A surface rich in alanine poses a chemical problem for a binder: its side chains offer little to grip. The site considered here, on cytochrome c6 from Pyropia yezoensis, combines a helical stretch of mostly small residues with loops bearing scattered hydrophobic and charged groups. An 86-residue helical minibinder was varied against this site, and each round was compared with the reference, the best design up to that point. All structures and outcomes below reflect a computational model's reading of the interface, and none was measured in a laboratory.

Target sequence: ADLDNGEKVFSANCAACHAGGNNAIMPDKTLKKDVLEANSMNTIDAITYQVQNGKNAMPAFGGRLVDEDIEDAANYVLSQSEKGW

Starting binder: SPAEIREFKKLRKMYGSQADNTTSLDDRAFFESRKLASSFQLLRAGKLERSTFEADKKAAKEALAKVPGAERLVAMAKHIEIAANQ

A model of the two together, with the target as the first chain:
Amino acid sequence: ADLDNGEKVFSANCAACHAGGNNAIMPDKTLKKDVLEANSMNTIDAITYQVQNGKNAMPAFGGRLVDEDIEDAANYVLSQSEKGW
Amino acid sequence: SPAEIREFKKLRKMYGSQADNTTSLDDRAFFESRKLASSFQLLRAGKLERSTFEADKKAAKEALAKVPGAERLVAMAKHIEIAANQ
């Protein structure tokens, strides 16, 4: 996974809602480590699936971002969650 | 933070340009909705005039009205509208 690309993809596509690992739309559904773990979202596969398909008010990015970019962004999210954002 | 404010201003401009430059109704609704999210971040930071936010909200709702099946984006816009009112 390319974390530099993941950061660029996150900044351009995710940060409007998820800056700092937060969630401006559904404030309790953050990308913090403990919240990811509680929701079983602490894996690349789980994050990638949600980015591709969306969930609730989070739009789907499948068909808009290539799979490699989605995977790199998912790896960036996990990496940042381990560091505390 | 000043860095985050600069980022949201960039994102708002970027998404607005992407919305203006597309001929796809689906893409326009997507980018207008992303512009609205950026505008909301600026509004709640006290860095965007309410009238500008309301114009961005209107544009996003109009774009969404033209796209059947955009339920997630409609839900996002509704969450933002509710949060912006209190």

## Round 1: R72I

R72I, in binder helix 4, was predicted to weaken binding greatly. The arginine had lain against target loop residues G54, K55 and P59 and hydrogen-bonded to the backbone of N56. With isoleucine, the binder could not be placed reliably. A branched hydrocarbon cannot donate that hydrogen bond, which may explain the loss.

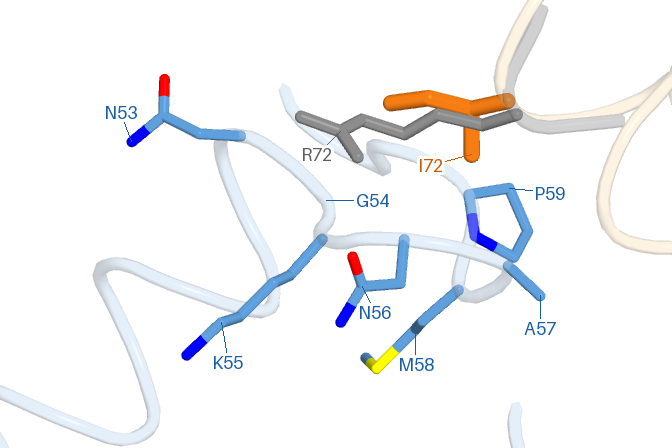
R72I beside target residues N53 to P59, with the old side chain in gray, the new one in orange and the target's residues in blue. Throughout, dashed lines are the polar contacts of just the one model drawn; the text goes by what most predictions agree on, which may be fewer bonds.

## Round 2: F8L and E49P

Together, F8L in helix 1 and E49P in a binder loop were expected to reduce affinity sharply. F8 had rested on target A19, whereas leucine only grazed A15 and A16. Binder A37 and Q41 gained contacts, while M14 and R44 lost theirs. Position 49 had no consistent contact before or after, but proline restricts the backbone, so this round alone could not separate the two effects.

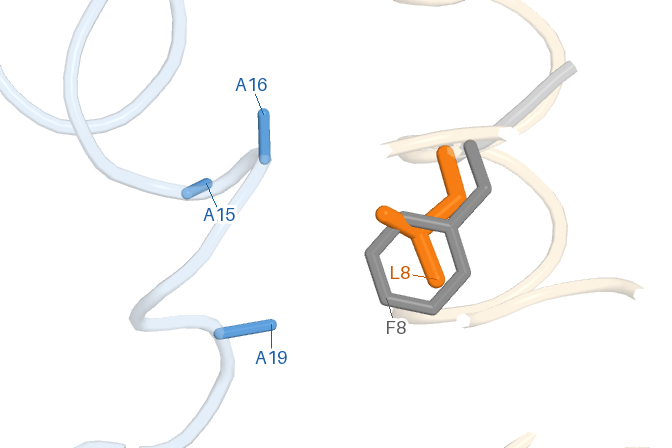
F8L with target residues A15, A16 and A19.

## Round 3: Y15W

Predicted binding was greatly reduced by Y15W in helix 1. The tyrosine had formed a hydrogen bond to the backbone of target A12, and the variant had no dependable bound arrangement. Tryptophan's larger ring system probably fitted poorly against the target helix.

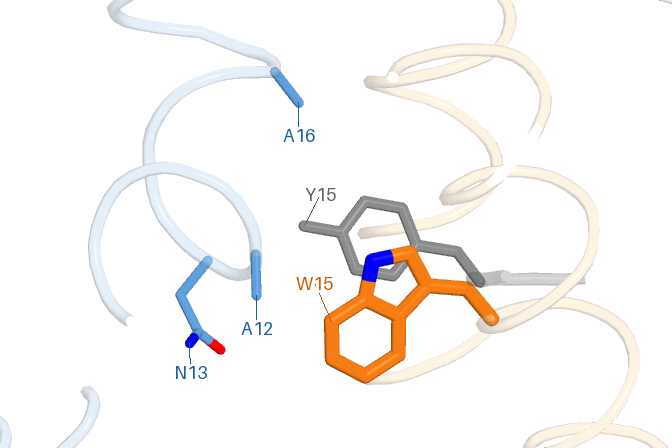
Y15W with target residues A12, N13 and A16.

## Round 4: R44Y

The helix 2 substitution R44Y was predicted to destabilize the complex severely. R44 had leaned on target loop residue A24, and with tyrosine the binder's placement became uncertain. A rigid ring may be harder to accommodate than a flexible chain, but the modest original contact did not explain so large an effect.

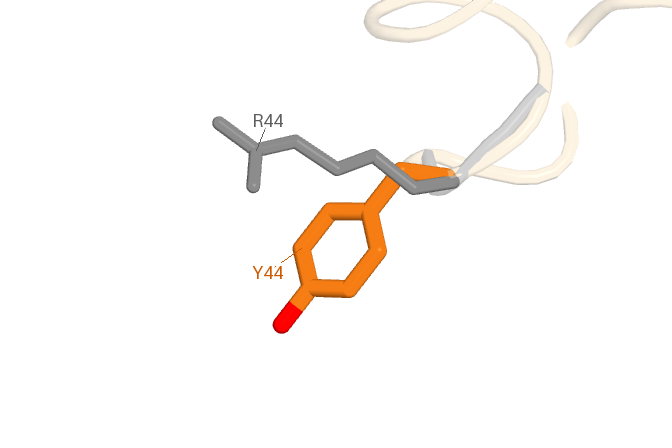
R44Y, with the old binder laid onto the new pose and no target residue near enough to be drawn.

## Round 5: M14W and R34W

Introducing M14W in helix 1 and R34W in helix 2 was expected to reduce affinity substantially. W14 lost the methionine's contact with target A12. W34 kept a hydrogen bond to the backbone of target N13 and reached P59 and F61, but binder F30 lost target P59, and binder L11 lost target A15 and A16. The added bulk may have displaced established contacts, although neither substitution was tested alone.

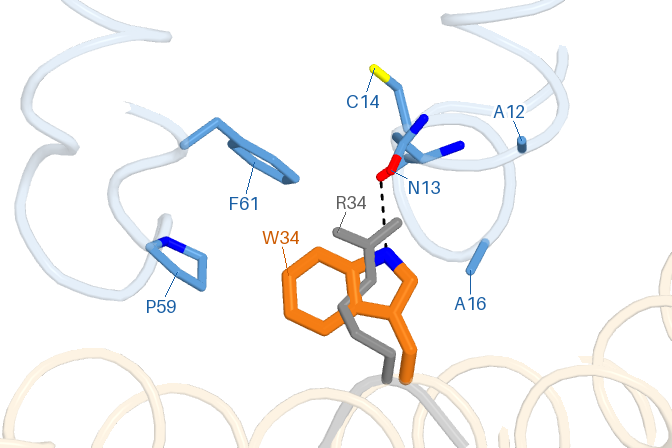
R34W among target residues including N13, A16, P59 and F61.

## Round 6: R72N and H79Q

R72N and H79Q, both in helix 4, were predicted to weaken binding. N72 retained the hydrogen bond to the backbone of target N56 and lay against N56 and M58 instead of G54, K55 and P59. Q79 kept the histidine's contact with target I25 and added M26, while binder M14 lost target A12. These changes did not reveal which substitution was responsible. The starting design remained the reference.

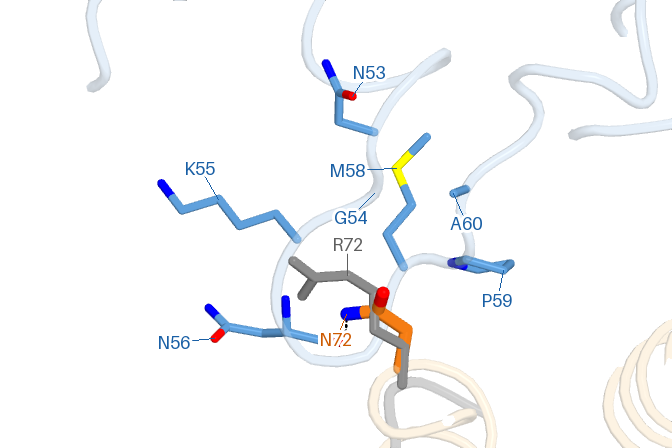
R72N with the target loop, including G54, K55, N56, M58 and P59.

## Round 7: A75E and A83R

Predicted binding was slightly improved with A75E and A83R in helix 4. Position 75 touched target A57 as either residue. A83 had made no lasting contact, but the longer arginine hydrogen-bonded to the backbone of target A24 and rested against P27. That extra reach was a plausible source of the gain, though the pairing left the credit uncertain. Both substitutions entered the reference.

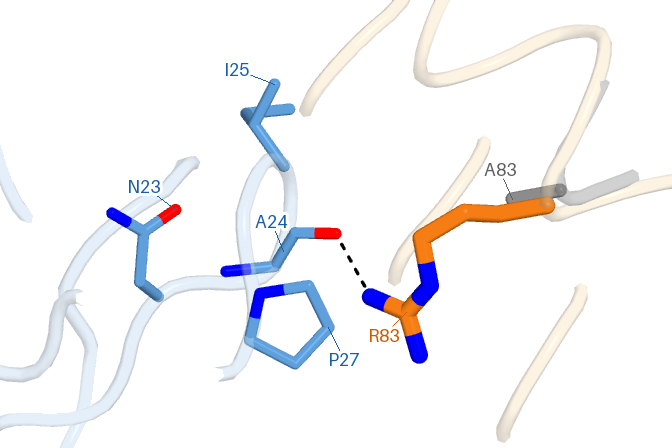
A83R with target residues N23, A24, I25 and P27.

## Round 8: R34M

On its own, R34M in helix 2 was predicted to strengthen binding greatly. Methionine gave up the arginine's hydrogen bond to the backbone of target N13 and only brushed N13 and A16. Elsewhere, binder R72 gained a hydrogen bond to the backbone of target N53.

The light local contacts did not account for the size of the gain. One possibility is that arginine paid more to shed water beside this largely nonpolar patch than its hydrogen bond returned, a cost that neutral, flexible methionine would avoid. R34M was carried forward.

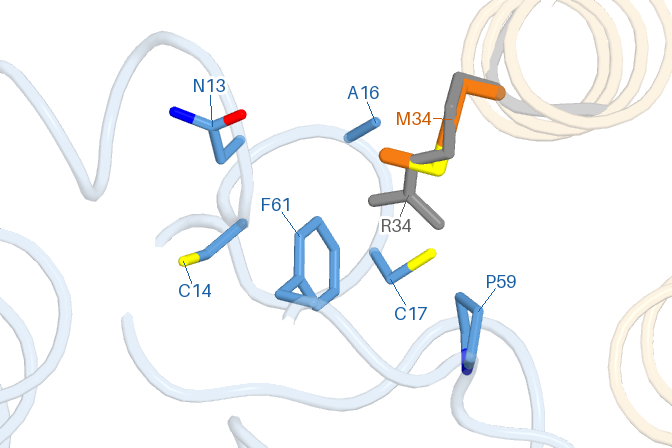
R34M among target residues including N13, A16, P59 and F61.

## Round 9: Q41V and H79V

The pairing of Q41V in helix 2 with H79V in helix 4 was predicted to destabilize the complex markedly. V41 could not reproduce the glutamine's hydrogen bond to the backbone of target A16 and made only glancing contact with A16 and A24. H79 touched target I25 and M26 in this reference, but V79 kept only I25. Binder L11 and F40 also lost contacts, while F8 and R83 gained some. Shorter reach and lost polarity were both possible causes.

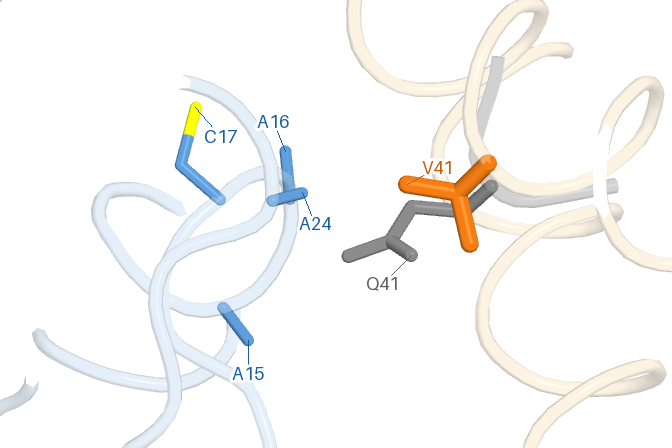
Q41V with target residues A15, A16, C17 and A24.

## Round 10: F8L

Tested alone, F8L was expected to reduce affinity greatly. As in round 2, contact with target A19 gave way to a faint touch on A15 and A16. Binder Q41 and E75 gained contacts, and F40 lost target A24. Leucine was thus unfavorable even without E49P, which suggested that this position needed the reach or flat face of phenylalanine as well as its hydrophobicity.

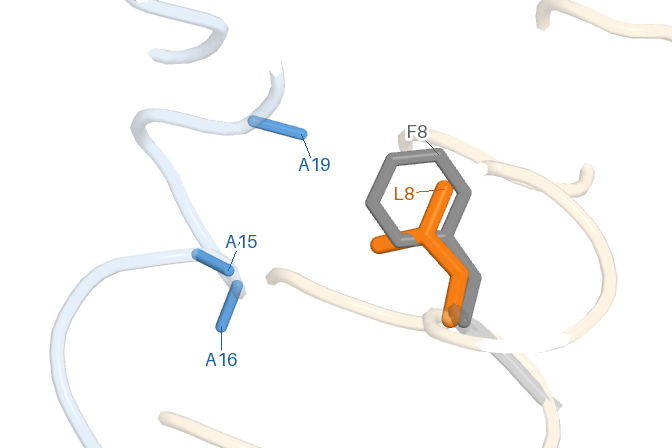
F8L beside target residues A15, A16 and A19.

## Round 11: R72N

Predicted binding was essentially unchanged by R72N alone, and the reference kept arginine. Asparagine gave up the hydrogen bond to target N53 and contacts with G54, K55 and P59, but it still bonded to the N56 backbone and sat against N56 and M58. Set beside R72I, this suggested that hydrogen bonding mattered more here than length or charge. It also pointed toward H79Q as the liability in round 6, although the reference had since changed.

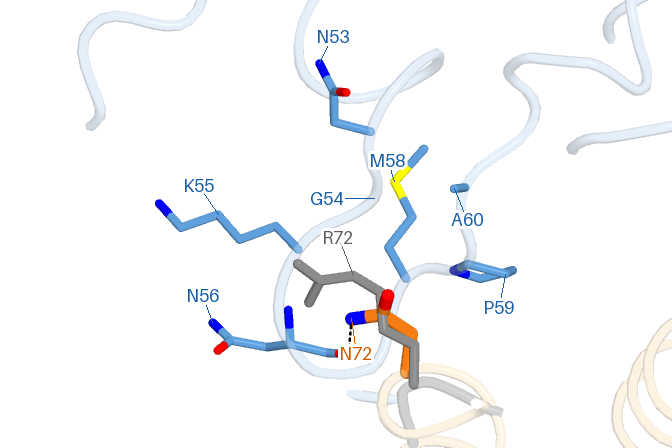
R72N among target residues including N53, N56, M58 and P59.

## Round 12: L11V and M34N

Combining L11V in helix 1 with M34N in helix 2 was predicted to weaken binding severely. L11 had covered target A12, A15 and A16, whereas the shorter valine merely skimmed S11, A12 and A16. N34, like methionine, lightly touched target N13 and A16. Looser packing at position 11, a polar amide at position 34, or both could have outweighed the contacts gained by binder F8 and M76.

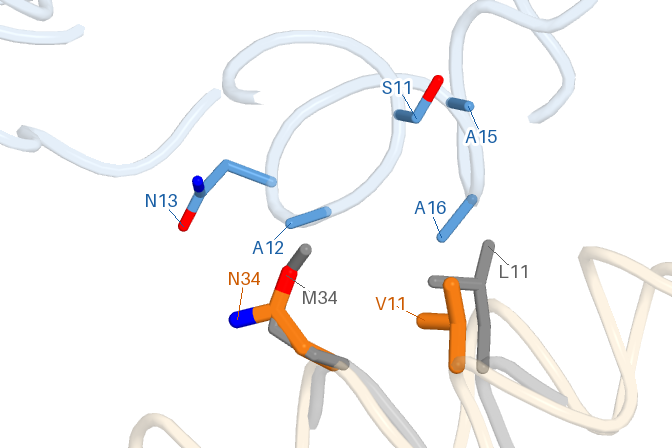
L11V and M34N with target residues S11, A12, N13, A15 and A16.

## Round 13: F30Y and A37M

F30Y and A37M, both in helix 2, were expected to reduce affinity slightly. Y30 met target P59, F61 and R64, as phenylalanine had. M37 pressed against target A16, C17 and I25, where alanine had scarcely reached the surface. Binder F8 and R83 gained contacts, but L11, F40 and R72 lost some. Filling one space may have loosened the fit elsewhere, though a cost from the new hydroxyl could not be excluded.

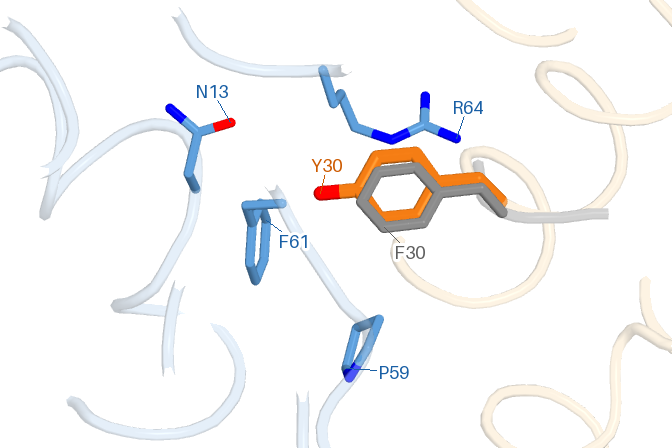
F30Y with target residues N13, P59, F61 and R64.

## Round 14: S38A and R72N

With S38A in helix 2 and R72N in helix 4, predicted binding stayed about the same, and neither was retained. Serine and alanine both made marginal contact with target A16, so the hydroxyl appeared dispensable. N72 again kept the hydrogen bond to the backbone of target N56 and touched M58, consistent with round 11.

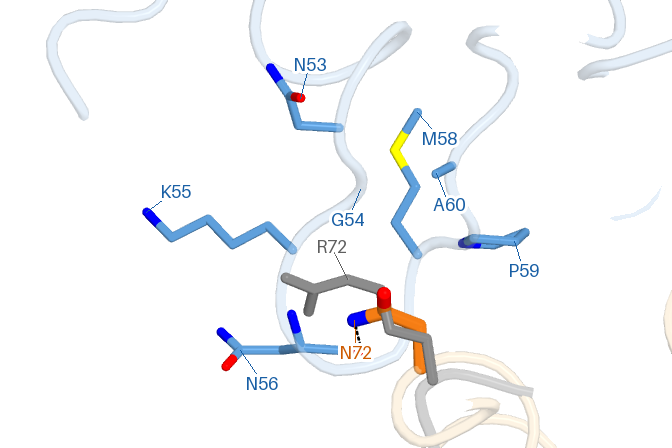
R72N beside target residues including G54, K55, N56 and M58.

## Round 15: Y15F and E75A

Y15F in helix 1 and E75A in helix 4 left predicted binding roughly unchanged, so the reference stood. F15 lost the hydrogen bond to the backbone of target A12 and lightly touched A12, N13 and A16. A75 preserved the contact with target A57. Unless opposing effects cancelled, neither the hydroxyl nor the carboxylate contributed much. This supported bulk as the problem with Y15W, and A83R as the likelier contributor in round 7.

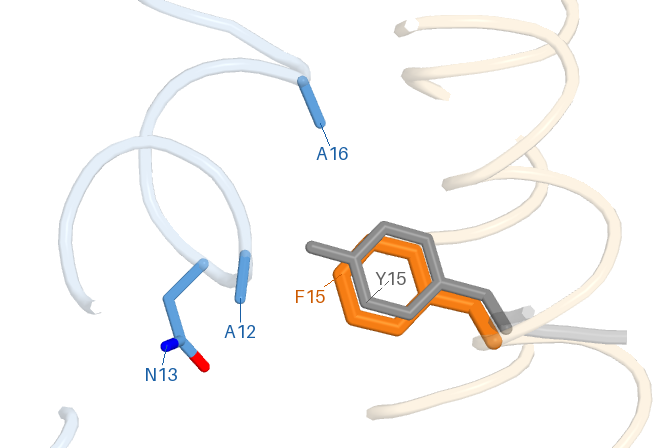
Y15F with target residues A12, N13 and A16.

## Round 16: E4M and F40L

E4M in helix 1 and F40L in helix 2 were predicted to stabilize the complex slightly. E4 had had no persistent partner on the target, whereas methionine joined binder F8 against target A19, whose methyl group suits a nonpolar neighbor. L40 maintained the contact with target A24, which binder Q41 now also touched, and binder M76 gained target P59. The benefit could not be assigned to either substitution, and both were kept.

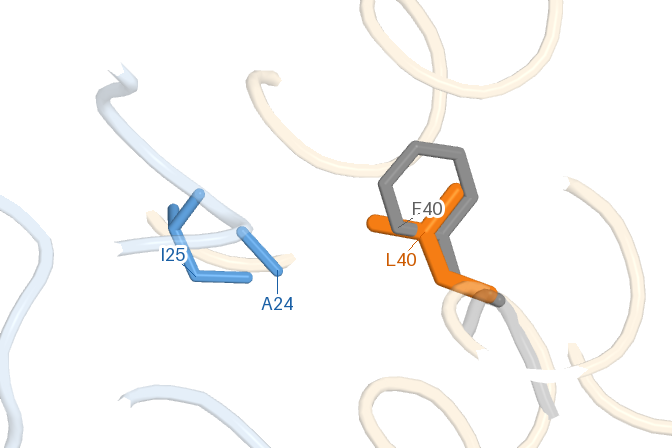
F40L with target residues A24 and I25.

## What the predictions favor

The best design overall was the round 16 variant, which differed from the start by E4M, R34M, F40L, A75E and A83R. Its predicted binding was greatly improved over the start, and its interface was modelled with confidence.

Final binder: SPAMIREFKKLRKMYGSQADNTTSLDDRAFFESMKLASSLQLLRAGKLERSTFEADKKAAKEALAKVPGAERLVEMAKHIEIRANQ

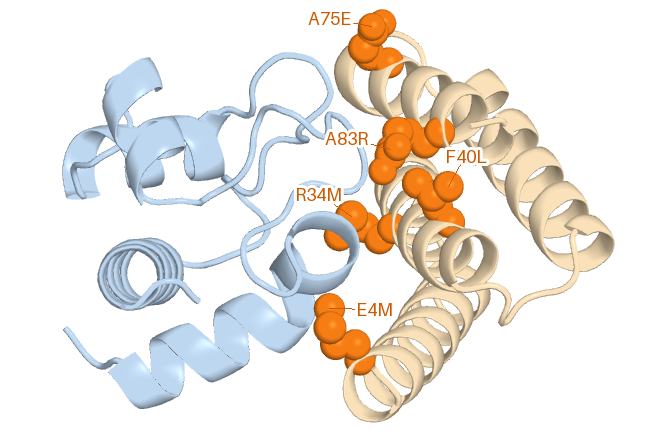
The whole final complex, with the target in pale blue, the binder in pale orange and the side chains that differ from the start as orange spheres.

Against the target's alanines, the predictions favor nonpolar side chains long enough to reach them: binder F8 and M4 on target A19, L11 across A12, A15 and A16, and L40 on A24. The larger hydrophobic groups in the target loops are covered too, with binder F30 on P59 and F61, L73 and M76 on P59, and M76, H79 and I80 around I25. At binder position 34, methionine is strongly preferred to arginine despite making little contact.

The favored polar groups mostly address the target's backbone: binder Q41 bonds to A16, R83 to A24, and either arginine or asparagine at position 72 to N56. Binder D27 adds a salt bridge to target R64, although its importance was not tested. Position 15 appears to accept tyrosine or phenylalanine, and positions 38 and 75 seem to tolerate alanine.

The predictions argue against leucine at binder position 8, tryptophan at 15, tyrosine at 44 and isoleucine at 72. With less certainty about the individual culprits, they also disfavor paired tryptophans at 14 and 34, paired valines at 41 and 79, and valine at 11 combined with asparagine at 34.